Fitting a helical minibinder to a Phenylobacterium glycosyltransferase

An aspartate stands out on this target, a negative charge beside a stretch of helical surface rich in proline, valine and alanine. The protein is a cell wall biosynthesis glycosyltransferase from an unclassified Phenylobacterium, possibly just one domain of it, and the binder is a 93-residue helical miniprotein. All structures and binding effects here are computed, and none has been tested by experiment.

Target sequence: MISVVIPAAQAVRDLAGLLPALVPAVVSGLVREAILVDPAPDGAMLAICEDSGAGLASDLASALERARGELILALPPALRLRPGWEESLRRHLESGGGPALVCAAPPSLIERLTGPRLAGVLLPADRARERKPADLAGLRRRLGRAALLT

Starting binder: HEEEKEEIERALNNFLDDFAENYEHFVKRYPHDPEKRRQFIEEFIRQARVFLRYLREASHHHDHDHDHDHEEEEEDELIEEILERLYRRLRRR

In silico complex, binder last:
């Protein structure tokens, strides 16, 4: 089961585009929870958590500590997941797949050289908690070589 | 403002189009499971409430000086409208 973790500070508009894409994964049982990270949530953020049922944490490390999933999927709020992303992820896990980057589309030629600009980071929860990561970029850098899922 | 209303309608249409596509993919995975379809619609309603909050923040609508019962009734009416729009999209597909 996966815990989704989203750095959501100042990203309320982006959440309206990201959270709906999680619905198939939640209903199918792939994702057990979503936790939003915002150190200074305003009324709009608090209402989003209440309306969506998402948890709220003050920083990434705290979100990872409270996460109940065996796997973490950390998503940048601007990532736009295409229909079927959850099935690609399920197939990856069923094949015994390890850490991965979850991408919106096949990478362009430039992105093949530099890596995708926006990607979700999938890794074991225990590994994610190590060294108390400060942000998503730091967490992504810890993956090294990883599968790319679209 | 007319330009602002146009942006809001575009955002609503995009939300509904994306959701209809997700629903179609989901139903194909579980073609004989009405409970999963029900759960999907229940989650859609949650996301529609989040989307309505985003629209109210973006539209600069005057905050109603009504009690909470009136605000909840307006939200429920808007949810029903969103569901009707979703249903029409699903018929076209």

The binder's first two helices lie against the site. Each variant is built on the best design so far, called the parent, and compared with it.

The first variant changes glutamate 43 to phenylalanine and isoleucine 79 to valine. Glu43, on the second helix, rests against the target's Val23 and Val27, while Ile79, on the third, has no steady target contact. Predicted binding is weaker, and the model cannot place the variant reliably. A ring would seem to suit valines, so the contacts offer no explanation, and either change could be responsible.

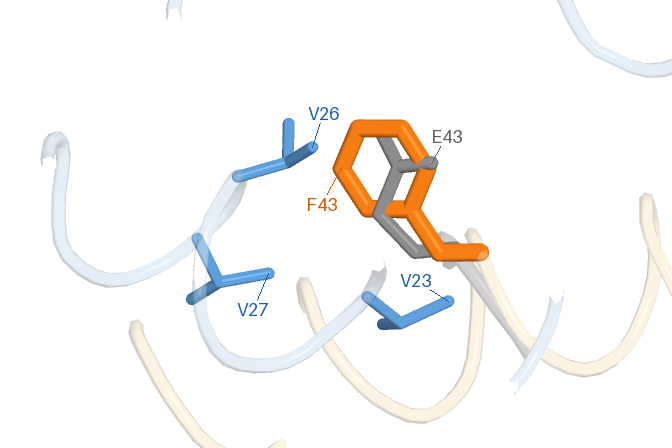
Glutamate 43 to phenylalanine near the target's Val23, Val26 and Val27, with the old side chain gray, the new one orange and the target blue. Each close-up shows one of several predicted models, with close polar atoms joined by dashes; the text goes by what most predictions agree on, which may be fewer bonds.

Arginine 53 to tryptophan replaces a second-helix residue that touches the target's Ala47 and forms a salt bridge with that aspartate, Asp51. Predicted binding is about the same, and the parent stays. The pose is uncertain, but tryptophan cannot form the bridge, which suggests that this charge pair is dispensable here or that the ring compensates.

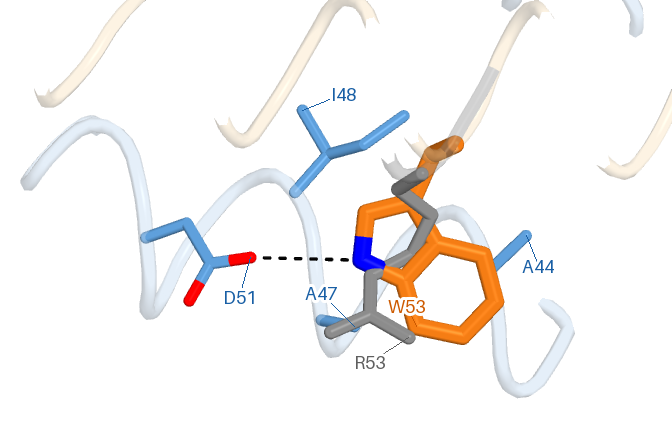
Arginine 53 to tryptophan beside the target's Ala47, Ile48 and Asp51.

Next come tyrosine 30 to alanine and tyrosine 54 to tryptophan. Tyr30, in the loop after the first helix, leans on the target's Ser28, and Tyr54, on the second helix, meets its Arg13 and Ala16. The pair weakens predicted binding and yields no dependable pose. Losing the loop's ring may cost contact, or tryptophan may be too bulky for its spot.

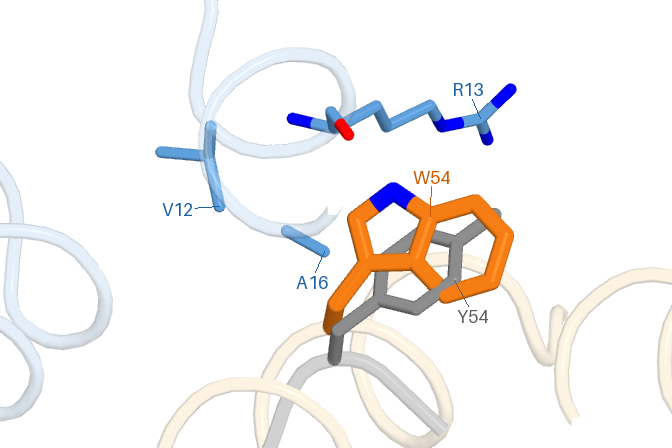
Tyrosine 54 to tryptophan near the target's Val12, Arg13 and Ala16.

Arginine 29 to leucine is paired with arginine 46 to tryptophan. Arg29, on the first helix, makes a salt bridge with the target's Glu87, though it also lies near the like-charged Arg90. The binder's Arg46 only grazes the target's Asp51 and Ser52. Predicted binding weakens, with the placement unresolved. Both changes remove positive charge near acidic target residues, which may be the cost.

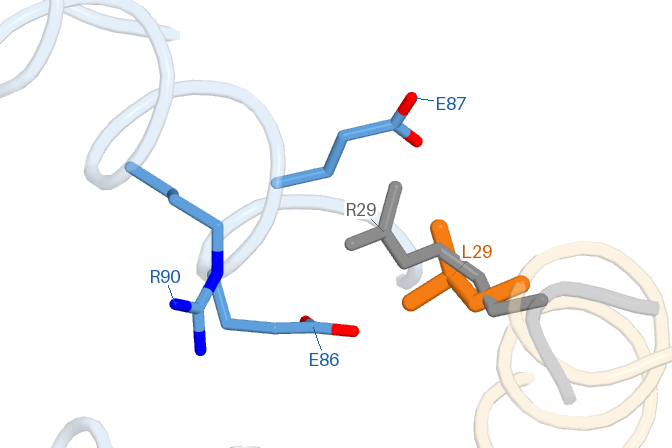
Arginine 29 to leucine beside the target's Glu86, Glu87 and Arg90.

Another variant takes asparagine 22 to arginine and arginine 29 to glutamate. Asn22, on the first helix, sits against the target's Pro24 and Pro83, and Arg29 is the partner of its Glu87. Binding is predicted to be weaker. No trustworthy pose emerges, but glutamate would turn an attraction to Glu87 into a repulsion, and a long arginine may fit poorly between the prolines.

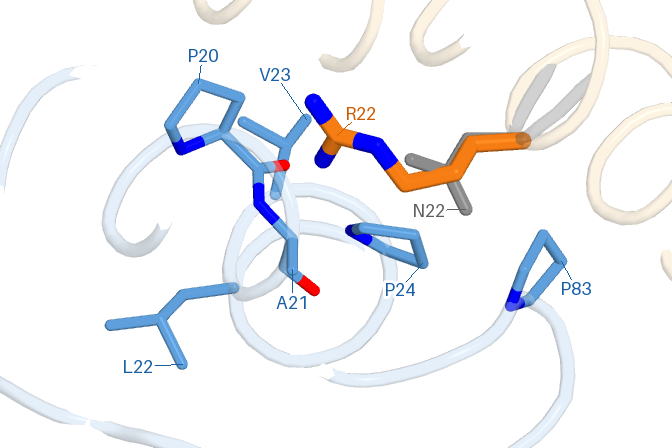
Asparagine 22 to arginine, overlaid on the parent's pose near the target's Ala21, Pro24 and Pro83.

Glutamate 21 to arginine reverses a first-helix charge that touches the target's Pro83, and tyrosine 54 to phenylalanine removes a hydroxyl from the ring beside its Arg13 and Ala16. Predicted binding is essentially unchanged, so neither is kept. The geometry is unclear, but unless the changes cancel, neither the acid nor the hydroxyl seems essential.

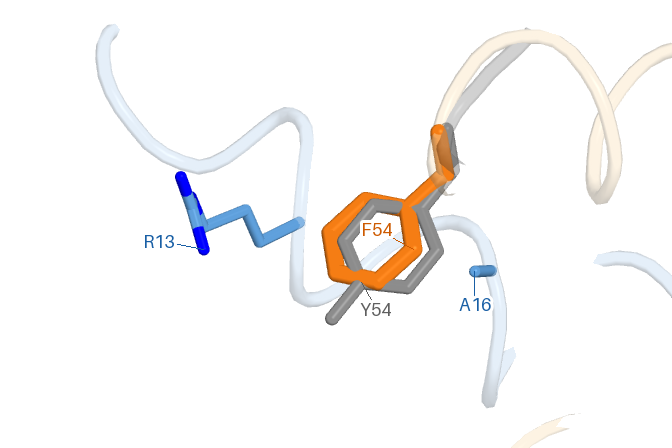
Tyrosine 54 to phenylalanine next to the target's Arg13 and Ala16.

Phenylalanine 26 to tyrosine comes with valine 50 to alanine. Phe26, on the first helix, covers the target's Pro24 and Val27, while Val50, on the second, nestles against its Ile48, Asp51 and Ser52. The result is weaker predicted binding and no settled pose. Adding a hydroxyl at one nonpolar contact and trimming carbon from another could each loosen the fit.

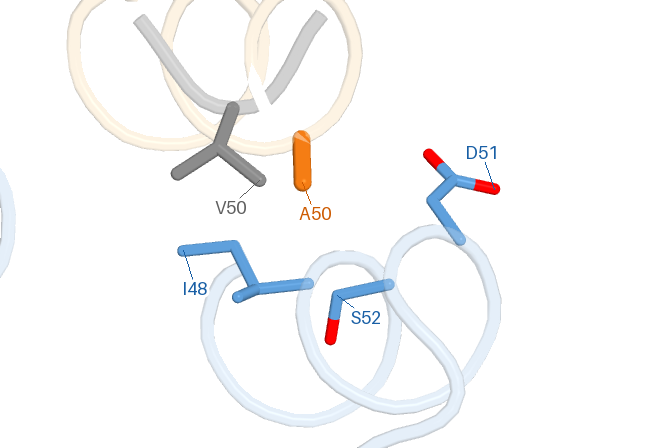
Valine 50 to alanine beside the target's Ile48, Asp51 and Ser52.

Phenylalanine 26 to tryptophan enlarges the ring over the target's Pro24 and Val27, while glutamine 39 to asparagine shortens a second-helix residue that also reaches Val27. Predicted binding comes out weaker, and the binder's position is in doubt. The larger ring may crowd the surface, or the shorter amide may fall short of it.

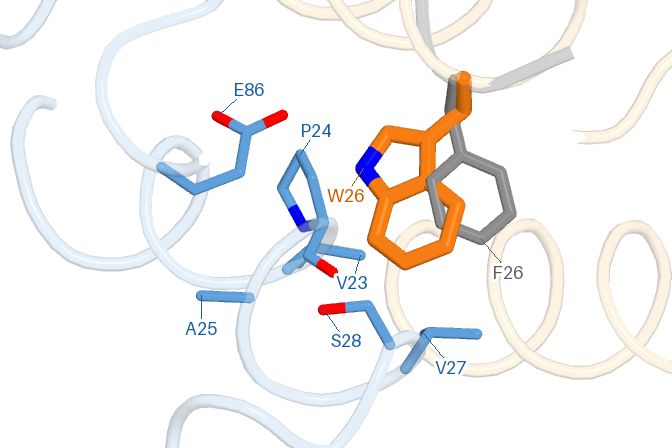
Phenylalanine 26 to tryptophan, overlaid on the parent's pose near the target's Pro24, Val27 and Ser28.

Asparagine 22 to histidine and histidine 25 to alanine both alter the first helix. Asn22 contacts the target's Pro24 and Pro83, whereas His25 only brushes its Pro83 and Gly84. Predicted binding is stronger, and this becomes the parent. His22 lies against the target's Ala21 and Pro83 and hydrogen bonds to the backbone of its Leu81. Ala25 stays marginal, and the binder's Glu43 loses touch with Val27. A compact ring that can both pack and hydrogen bond plausibly suits this loop, though the alanine may contribute too.

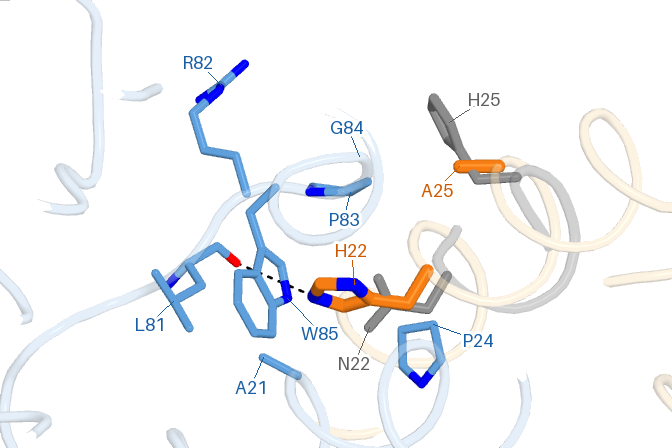
Asparagine 22 to histidine and histidine 25 to alanine near the target's Ala21, Leu81, Pro83 and Gly84.

On the second helix, glutamate 43 to arginine joins arginine 49 to serine. Glu43 now touches the target's Val23, and Arg49 lies against its Asp51. Predicted binding is much weaker, with no reliable pose. Arginine brings a bulky charge to a nonpolar patch, while serine gives up both reach and positive charge near the aspartate. Either could hurt.

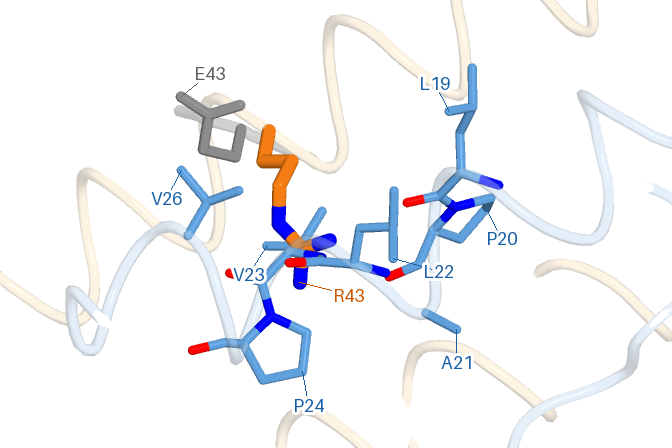
Glutamate 43 to arginine, overlaid on the parent's pose near the target's Pro20, Val23 and Val26.

Isoleucine 82 to methionine and tyrosine 87 to glutamate fall on the binder's third helix, where neither residue makes steady contact with the target. Predicted binding strengthens, and both are carried forward. The new residues also stay clear of the target, so contacts do not explain the gain. An effect on the binder's own fold is possible.

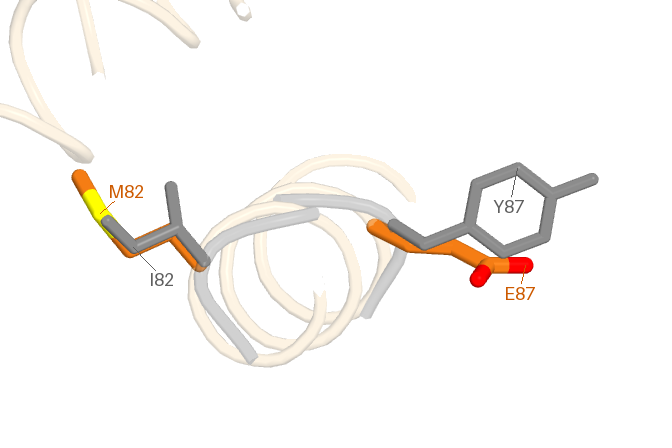
Isoleucine 82 to methionine and tyrosine 87 to glutamate, with no target residue near enough to draw.

Phenylalanine 26 to tyrosine returns, now with glutamate 43 to aspartate. The parent's Phe26 rests on the target's Pro24 and Val27, and its Glu43 on Val23. Binding is predicted to be far weaker, and the model finds no firm placement. Both changes make a nonpolar contact more polar, since tyrosine adds a hydroxyl and aspartate keeps the charge with less carbon to pack.

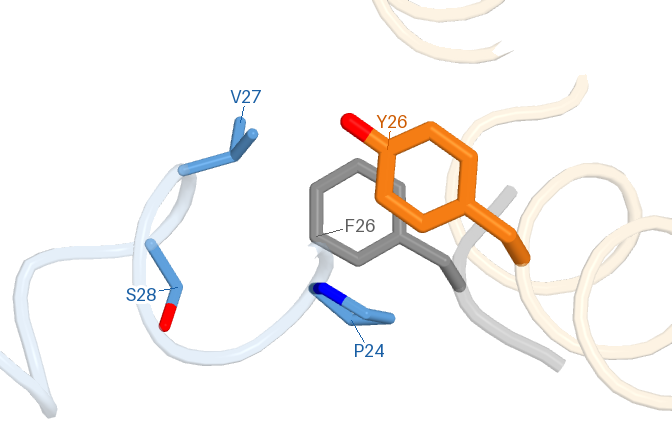
Phenylalanine 26 to tyrosine beside the target's Pro24, Val27 and Ser28.

The next pair is phenylalanine 26 to isoleucine and glutamine 47 to glutamate. Phe26 spans the target's Pro24 and Val27, and Gln47, on the second helix, contacts its Leu19 and Pro20. Predicted binding drops sharply, leaving the pose uncertain. Isoleucine lacks the flat face that can stack on proline, and glutamate would press a charge against hydrocarbon, so both are plausible causes.

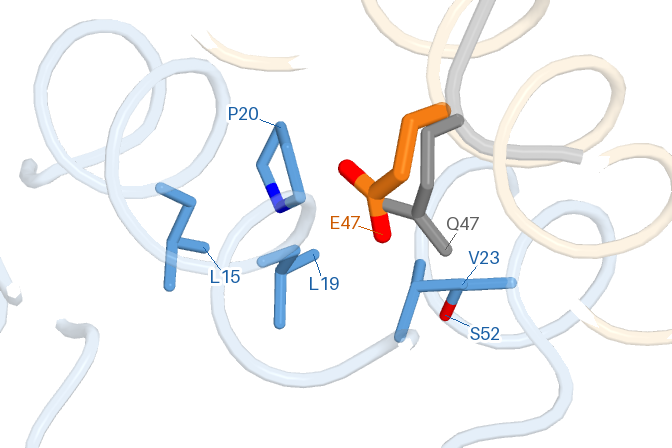
Glutamine 47 to glutamate, overlaid on the parent's pose near the target's Leu19, Pro20 and Val23.

Lysine 5 to arginine accompanies glutamine 47 to methionine. Lys5, early in the first helix, has no steady target contact, while Gln47 lies on the target's Leu19 and Pro20. This variant has stronger predicted binding and becomes the parent. Met47 keeps those contacts and adds the target's Ser52, although the binder's Tyr54 loses a hydrogen bond to Arg13. Arg5 remains away from the interface. Methionine's flexible, nonpolar chain is the likelier source of the gain, but it is not tested alone.

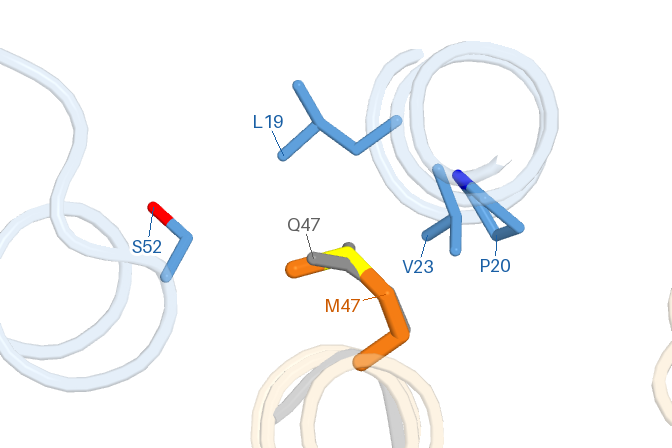
Glutamine 47 to methionine among the target's Leu19, Pro20, Val23 and Ser52.

Glutamate 43 to tyrosine is made by itself, at a residue that touches the target's Val23. Predicted binding is stronger, and the change is kept. Tyr43 spreads across the target's Val23, Val26 and Val27. Elsewhere, the binder's Val50 trades Ser52 for Ala16, and its Ala25 leaves Pro83. A broad ring probably covers the valines better than a charged chain does. The earlier phenylalanine came with a second change and a different parent, so the contrast could reflect those differences or tyrosine's hydroxyl.

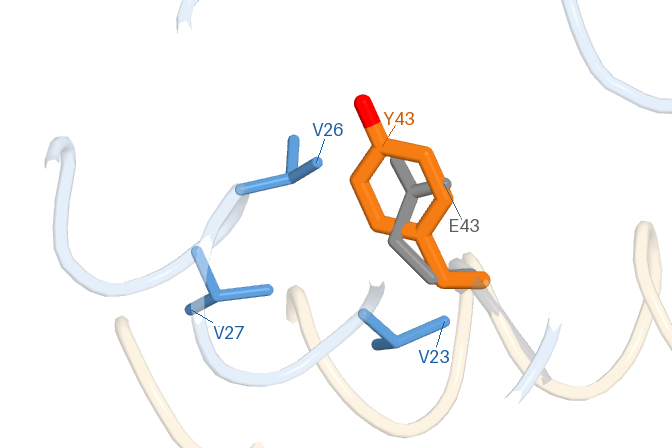
Glutamate 43 to tyrosine beside the target's Val23, Val26 and Val27.

Phenylalanine 15 to asparagine is combined with tyrosine 30 to phenylalanine. Phe15, on the first helix, only skims the target's Pro20, and Tyr30 leans on its Ser28. Predicted binding is far weaker. Asn15 makes no steady contact, while Phe30 still meets Ser28. Other binder contacts shift: Tyr43 loses Val26, Arg49 loses Asp51, Val50 moves from Ala16 to Asp51, and Glu21 and Phe44 pick up Pro83 and Pro20, respectively. Phe15 may help brace the binder's helices, or Tyr30's hydroxyl may matter, but the contacts do not settle which.

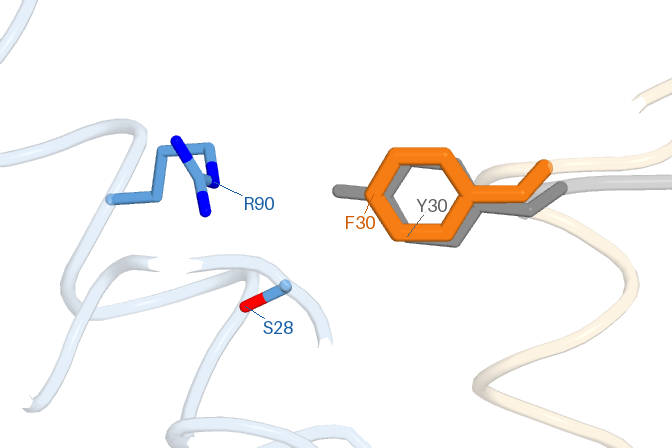
Tyrosine 30 to phenylalanine near the target's Ser28 and Arg90.

The best design is therefore the variant that introduces Tyr43, which also carries Arg5, His22, Ala25, Met47, Met82 and Glu87. Its predicted binding is far stronger than the starting binder's, and its interface is modelled with confidence.

Final binder: HEEEREEIERALNNFLDDFAEHYEAFVKRYPHDPEKRRQFIEYFIRMARVFLRYLREASHHHDHDHDHDHEEEEEDELIEEMLERLERRLRRR

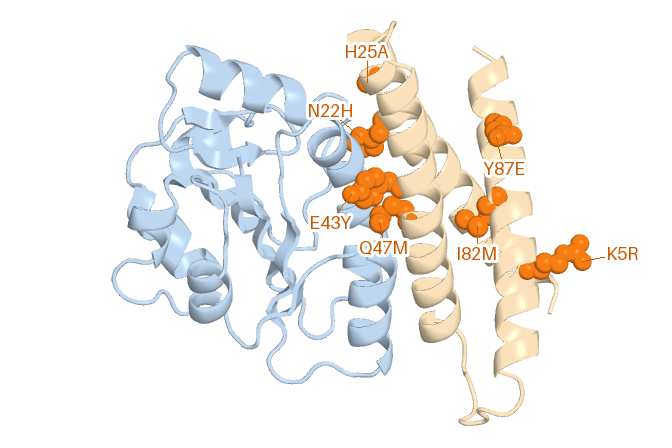
The final complex, with the target pale blue, the binder pale orange and the side chains that differ from the start as orange spheres.

The predictions favor covering the target's nonpolar stretch from Leu19 to Val27 with rings and uncharged chains. On the binder, that means tyrosine at 43 over the valines, methionine at 47 against Leu19 and Pro20, and phenylalanines at 19, 26 and 40. Around this center, the favored design has histidine at 22 to hydrogen bond with the target's loop, valine at 50 against Ile48, and tyrosines at 30 and 54. Its arginines at 29, 49 and 53 face the target's Glu87 and Asp51, although position 53 appears to tolerate tryptophan.

The predictions argue against charge at binder positions 43 and 47, replacing Phe26, removing Arg29, shrinking Val50, or making Phe15 polar. These cautions rest largely on paired changes, so they are less certain than the preference for tyrosine over glutamate at 43.